# Editing a minibinder against a VCBS repeat-containing protein

The starting design is a 68-residue minibinder with three strands and two helices, which lays its second strand along a loop of a VCBS repeat-containing protein from Blastocatellia. All complexes here are modeled, so both structures and binding outcomes are predictions, not measurements.

Target sequence: MPTSVQEVFAPARLSESISVRAAGHGNPTINLTDGHDILTNYAGPGELEIALEQNQAQPRSLASADFDEDGVPDLVSGYAYQGSGTVTVLRGNVDSIYPNSPEAEQRRKDGTFTDAPFISPAQVFGVPIAADFIGAGDFDGDGHWDVVAASRSSDELTLLSGYGNGGFKPPKEIPLPGVVTAMTTSEINRRDGLTDVVVGVDGPDGPKALVFEGPKGALQAQPEVFTMPAPVKALALG

Starting design: MEEYYKLQLIYHKGSKLFVYMAYLEGSEEEFKEFIKELKKNEKFKEFIEELKKENNVVLLSYHKVEVI

Co-folded model of the target and the binder:
Amino acid sequence: MPTSVQEVFAPARLSESISVRAAGHGNPTINLTDGHDILTNYAGPGELEIALEQNQAQPRSLASADFDEDGVPDLVSGYAYQGSGTVTVLRGNVDSIYPNSPEAEQRRKDGTFTDAPFISPAQVFGVPIAADFIGAGDFDGDGHWDVVAASRSSDELTLLSGYGNGGFKPPKEIPLPGVVTAMTTSEINRRDGLTDVVVGVDGPDGPKALVFEGPKGALQAQPEVFTMPAPVKALALG
Amino acid sequence: MEEYYKLQLIYHKGSKLFVYMAYLEGSEEEFKEFIKELKKNEKFKEFIEELKKENNVVLLSYHKVEVI
């Protein structure tokens, strides 16, 4: 459905602009050609750094969460590489949002200030599966953000438990009764503070949907298991 | 009090990442309506579809910005 476009009186921004009835007073026009590369170095296992730098890791998933708990969303990106996978974490830069805060002023004095949207380097972690699906949330109930990943070729979930500083504990595997066909996590919001994991699997006992939830973290309890008439191929956000 | 939201559209180009960012002023209700209408916009949908044809993964994310 086409969106109403209001012409401005000044020389037009042309053709690539998207005009949507505005939220508030701000700029209602989005120009998708104003995007740019996220420039970063990588810090992690050398083979994976090279793979990422040379475009050899295949992108599979993206998610956002505040892994270092500085109030600014971080970015996690999942990849396939040579039968297994890698995950990168880019920390969001609070100074790009609040460049005049006392902390930003101190970083100017120290010579470490940057207004880049994400802080370099990106942290790189190996995982034993292609990260075809990725989600973020507090899945082990420790109050820190975690990452869960899954592969279409594997019958397990991979949990990266967060320390709350942008780093993660070694991967932990959670077995499933079949290979993953779909996965979603609920978005973090202010309603209940809990993140669930829903996984579609297909295994020897037929297709199933698994719902991981619980007051101690979704991945700390046994899932509810539902037999499905066919493999779940997509999961909608709830 | 003015409320602002940071909108990010993030996608892969090869193994690397590309970002579009915008700051939008409005209430939470106005911003949610903006996101709903953006997802319906034909040009936006075509852009996302073109990215997906190249095996790019696309993330639309947003968060409230506190006024300082």

Residues are the binder's unless labeled as the target's. On strand 2, L17 and V19 make backbone hydrogen bonds with target I38 and H36, while F18 and Y20 cover the adjoining stretch. H12 on strand 1 sits among target P59, L62 and Y79, and F34 on helix 1 rests on target V20 and I30. Strand 3 lies against target R60 through S64.

Each variant is made from, and compared with, the incumbent, meaning the best design so far.

## The turn between strands 1 and 2, and the periphery

The first variant, L7I with K16Q, is predicted to be probably indistinguishable from the incumbent. Position 7 only grazes target I30 either way. Q16 trades contact with target E53 for hydrogen bonds to target Y42 and the target L52 backbone, apparently an even exchange.

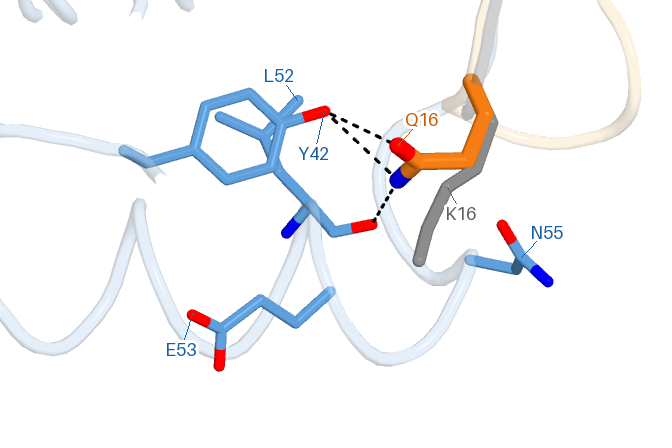
K16Q, with the old side chain in gray, the new in orange, and target Y42, L52, E53 and N55 in blue. Each close-up shows one of several predicted models, with close polar atoms joined by dashes; a bond that most other predictions lack is treated as absent in the text.

When H12Q and E25Y are modeled together, the complex is destabilized. Q12 keeps histidine's neighbors but moves its hydrogen bond from target S77 to target Y79, and Y25 finds no lasting partner. The binder shifts and S15 exchanges hydrogen bonds; neither edit can be blamed alone.

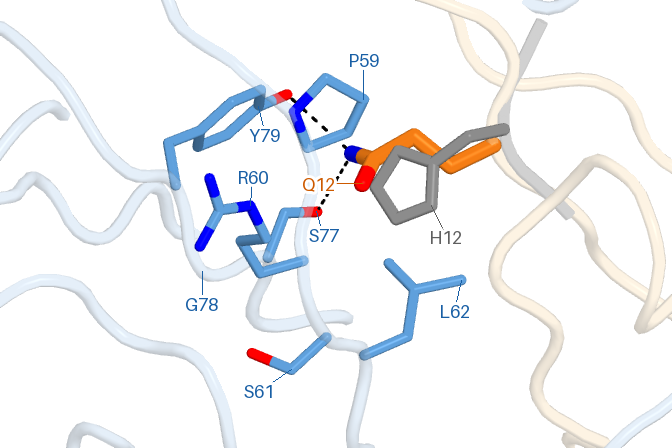
H12Q among target P59, L62, S77 and Y79.

In a word, the prediction for E46K is neutral. Neither side chain at this helix 2 position holds on to the target, which likely explains why reversing the charge matters so little.

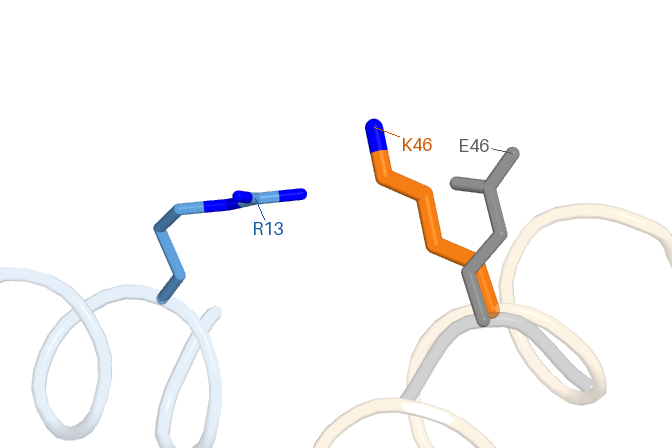
E46K, shown with target R13.

S15R is flagged as probably looser than the incumbent in the model. In the turn, arginine reaches target Q58 and P59, but contact with target L52 and a backbone hydrogen bond to target Y79 disappear as the binder moves. A small residue may seat this turn more easily.

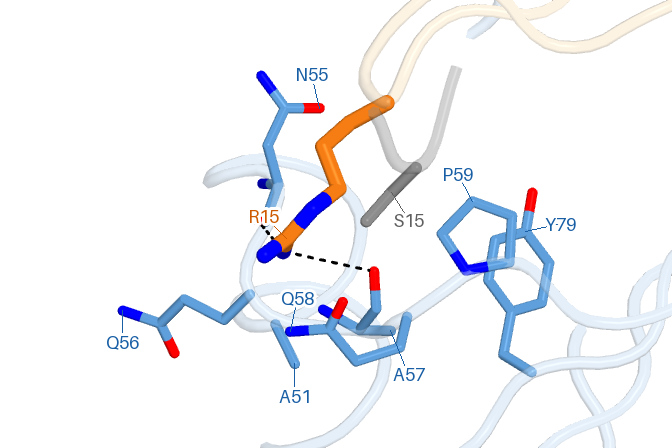
S15R beside target N55, A57, Q58, P59 and Y79.

Modeling F31L destabilizes the complex. Neither residue steadily touches the target, so direct contacts do not explain it. The binder does shift, and the ring may help support helix 1 from within.

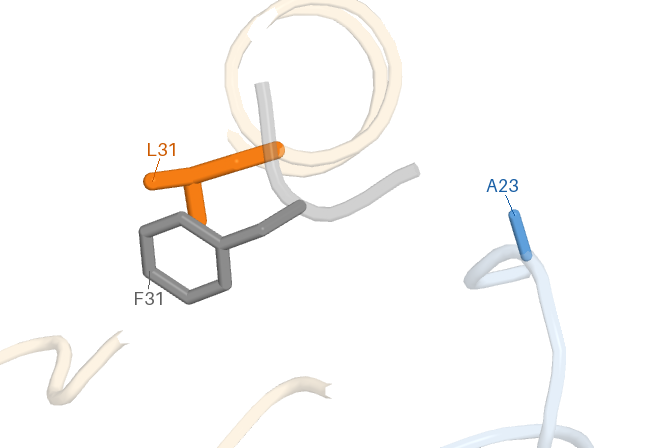
F31L, shown with target A23.

The computed verdict on E25N with N55E is neutral. Position 25 still just brushes target H25, and position 55 stays out of contact. A new hydrogen bond from Y20 to the target N31 backbone brings no evident benefit.

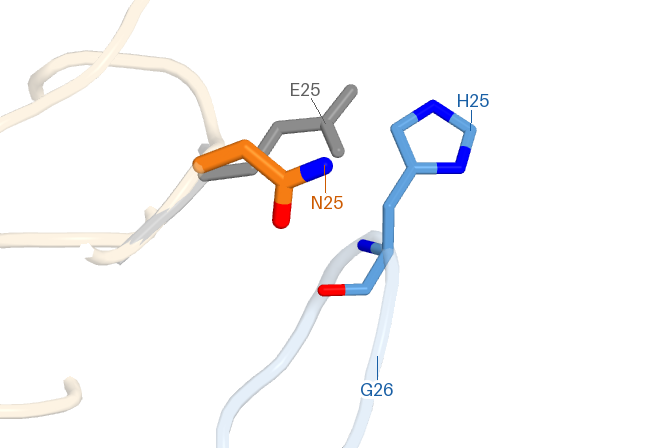
E25N near target H25 and G26.

K16I is predicted to bind more loosely than the incumbent. Isoleucine gives up lysine's contact with target E53, finds no replacement, and the binder settles differently. Since glutamine is tolerated, the site may prefer a flexible, polar side chain to a branched hydrocarbon.

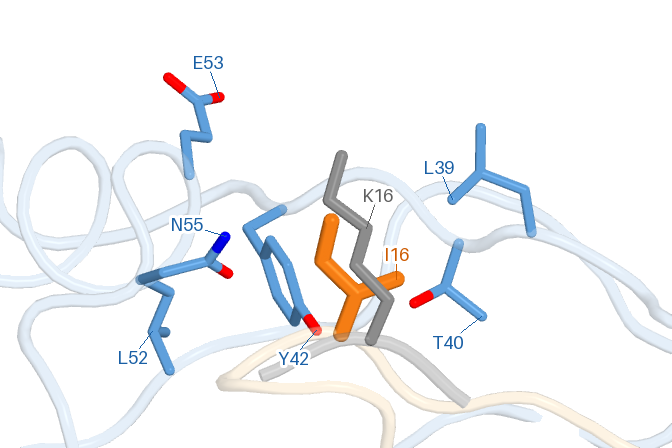
K16I, shown with target Y42, L52, E53 and N55.

## Helix 1 and the loop that follows

With K40F and N41F in the model, the complex is destabilized. F40 has no stable partner, while F41 lies on target I18, S19 and V20, a patch asparagine only skims. The binder moves, however, and S15 loses hydrogen bonds to target A57 and Y79. Extra packing here may come at the turn's expense.

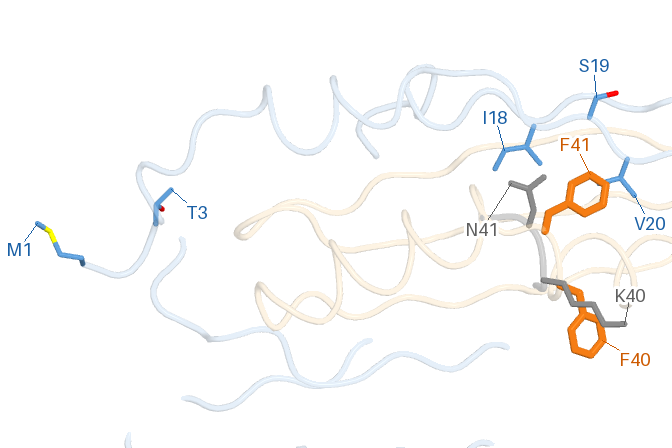
N41F and K40F, shown with target I18, S19 and V20.

Summed up in a word, the prediction for E25Y with F34L is better. Y25 merely brushes target P28. L34 retains the contacts with target V20 and I30 and adds target R21, A22, P28 and T29, while Y11 gains a hydrogen bond to the target A12 backbone. The smaller leucine plausibly lets the helix nestle closer, though this variant does not separate the edits. Both carry forward as it replaces the starting design as incumbent.

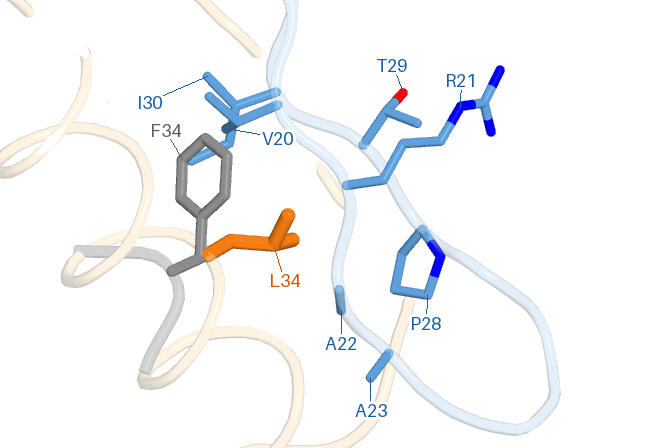
F34L among target V20, R21, A22, P28, T29 and I30.

The model flags L34R as probably looser than the new incumbent. Arginine holds none of leucine's contacts, the binder shifts, and Y11 loses its new hydrogen bond. A long, charged side chain seems ill suited to this largely nonpolar patch.

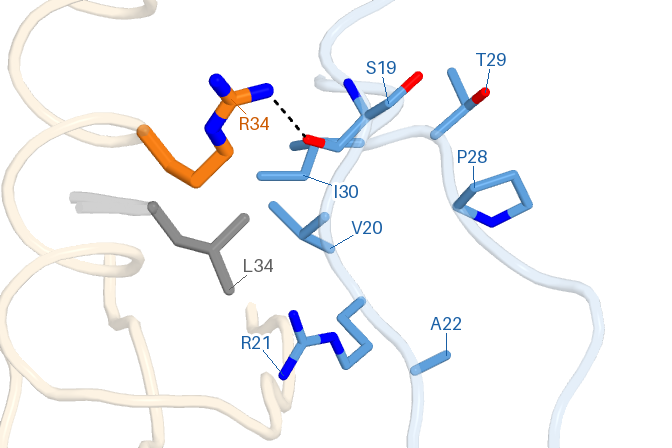
L34R, shown with target V20, A22, P28 and I30.

## Strand 3

When S61H is modeled, the complex's stability is essentially unaffected. Serine hardly reaches target S64, whereas histidine rests on both target S64 and P73. Elsewhere, E37 leaves target V20. A bigger local footprint need not improve the whole design.

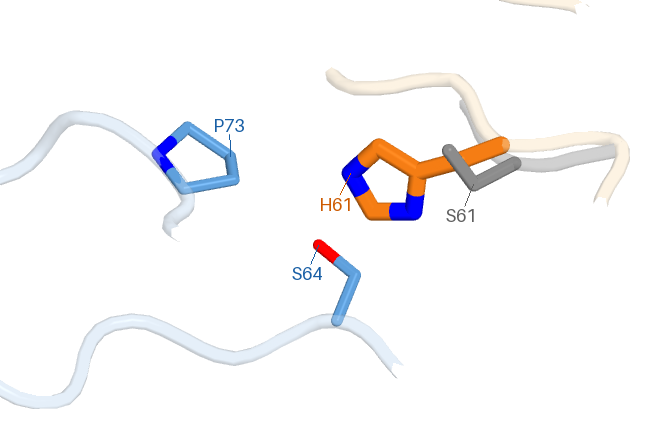
S61H beside target S64 and P73.

For K64E, the one-word prediction is neutral. A glancing contact with target G71 gives way to equally light ones with target I97, Y98 and P99. V57 comes off target R60 through L62, perhaps offset by new packing at L7, I10 and L17.

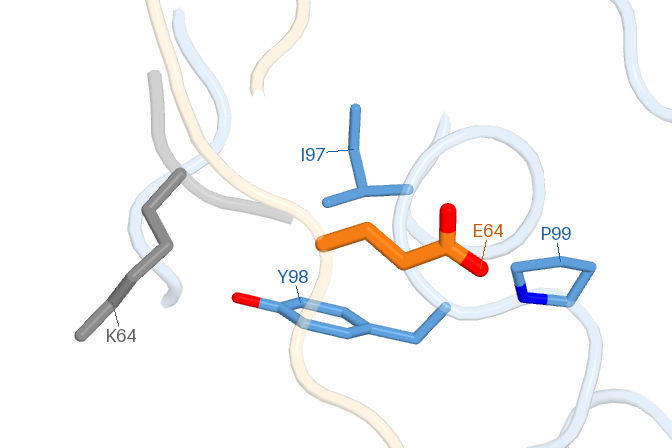
K64E near target I97, Y98 and P99, with the old binder overlaid on the new pose.

## Strands 1 and 2, with helix 2

H12Q alone is predicted to bind far more tightly than the incumbent. Glutamine stays against target P59 and Y79, releases target L62, and hydrogen-bonds to target Y79 instead of target S77. Along the same strand, Q8 gains a hydrogen bond to target S64 and Y4 meets target I97. The flexible amide may let the whole strand sit better. This variant becomes the incumbent, carrying H12Q, E25Y and F34L.

It differs from the unfavorable H12Q and E25Y variant only by F34L. Leucine therefore matters in this background, and an edit that disappoints in one setting can deserve another look after the interface changes.

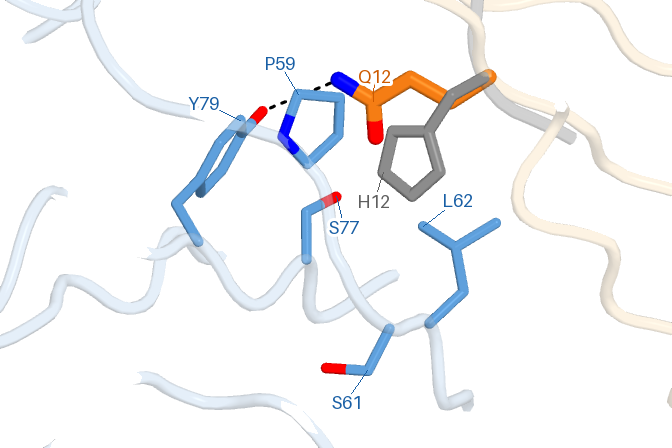
H12Q among target P59, S61, L62, S77 and Y79.

Modeling Y20F with K43E greatly destabilizes the complex. Without the hydroxyl, position 20 loses its contact with target L14, including a hydrogen bond to that backbone. E43 loses lysine's salt bridge to target E16 and its contact with target I18, and the like charges may repel. The binder shifts, and either edit could be responsible.

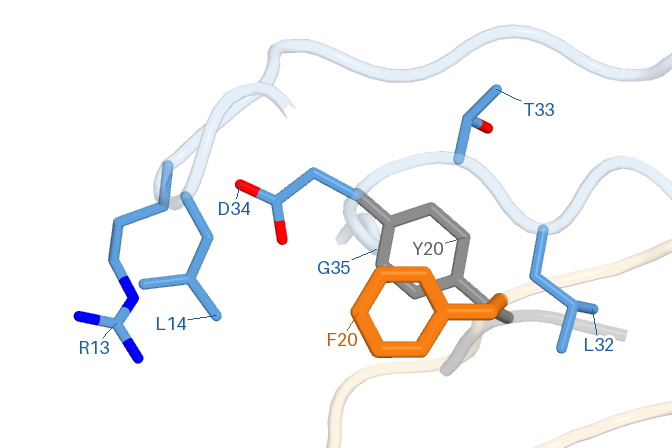
Y20F beside target L14, L32, T33, D34 and G35.

In short, the prediction for Y20F with G26M is far worse. M26 only grazes target P28, and F20 again lacks the bond to target L14. Both Y20F variants also lose Y11's bond to target A12. That points toward the hydroxyl as important, although Y20F is never modeled alone.

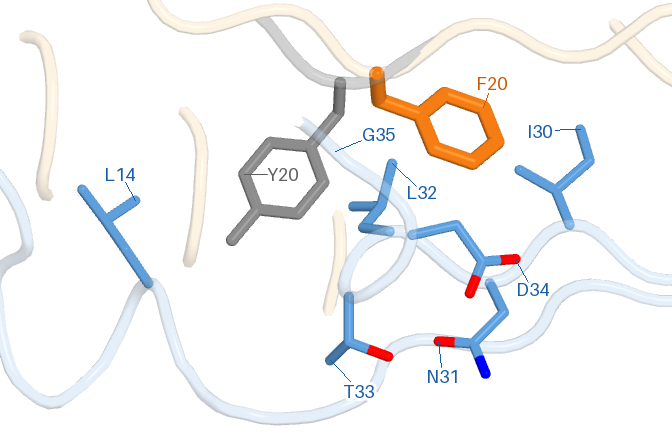
Y20F, shown with target L14, I30, N31, L32 and D34.

M21Q is flagged as probably looser than the incumbent in the model. Methionine lies against target H36 and P117, whereas glutamine only skims them and nearby residues. Q8 also loses its bond to target S64. A nonpolar side chain likely suits these rings better than an amide.

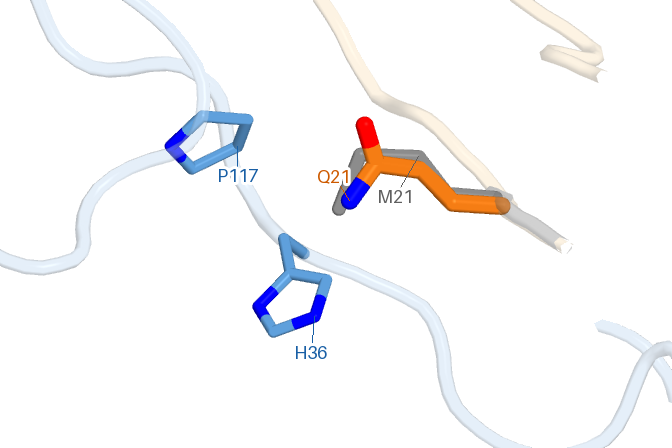
M21Q beside target H36 and P117.

When K16H and F47Y are modeled, the complex is strongly destabilized. Where lysine only brushes target F9, H16 contacts target F9 and L39 and hydrogen-bonds to target D37. Y47 keeps target A12 and L14 but exchanges target R13 for L32. These local contacts do not explain the large drop, though L17's lost packing against target I38 may contribute.

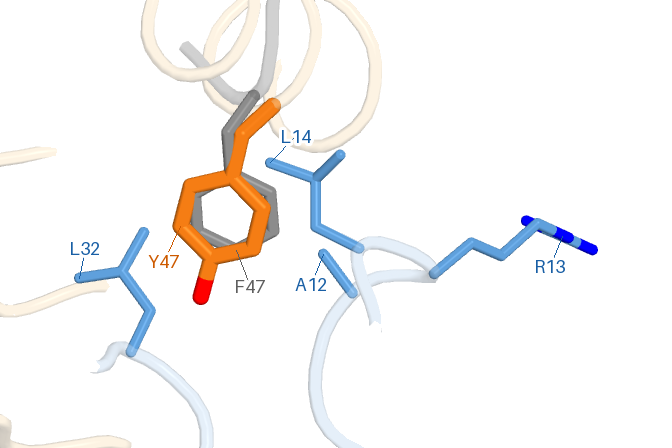
F47Y among target A12, R13, L14 and L32.

The computed verdict on A22Y is far worse. Alanine's methyl group rests on target I30; tyrosine gives that up for a hydrogen bond to the target N31 backbone. Y4, I10 and S15 all lose contacts, suggesting that the ring's bulk disturbs the wider fit. The incumbent stands.

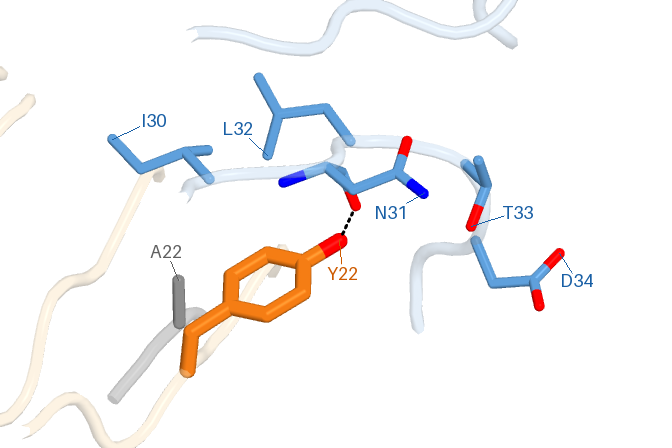
A22Y near target I30, N31 and L32.

## The whole interface

The best design carries H12Q, E25Y and F34L. It is predicted to bind far better than the starting design, and its interface is modeled with confidence.

Final design: MEEYYKLQLIYQKGSKLFVYMAYLYGSEEEFKELIKELKKNEKFKEFIEELKKENNVVLLSYHKVEVI

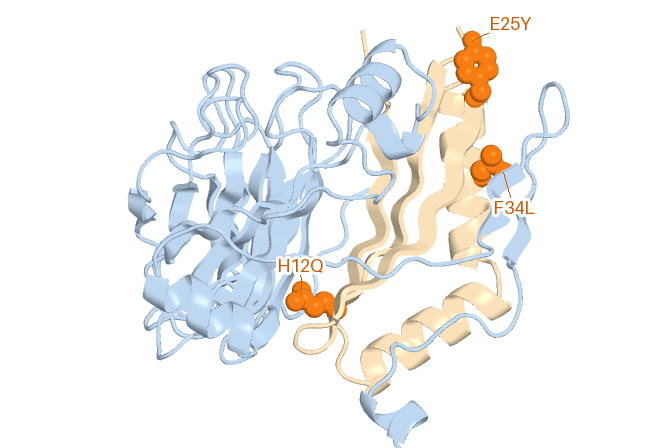
The final complex, with the target in pale blue, the binder in pale orange, and the side chains changed by H12Q, E25Y and F34L as orange spheres.

The predictions favor keeping strand 2 paired with target H36 and I38 through the backbones of V19 and L17. Alongside, they favor tyrosine at 20, bonded to the target L14 backbone, methionine at 21 against target H36 and P117, and a small alanine at 22 against target I30.

On helix 1, they favor a compact, nonpolar leucine at 34, among target V20, P28 and I30. With it in place, glutamine at 12 is preferred, bonding to target Y79. Y25 comes along without evidence of a benefit of its own. Serine at 15 and phenylalanine at 31 are worth keeping, as is a flexible polar residue at 16. So, less certainly, are K43 opposite target E16 and F47 against target A12 through L14, both edited only in pairs.

The models disfavor arginine at 15 or 34, isoleucine at 16, an amide at 21, a large ring at 22 and, probably, removal of the hydroxyl at 20. They also caution against added bulk that wins a local contact while unseating the rest of the binder.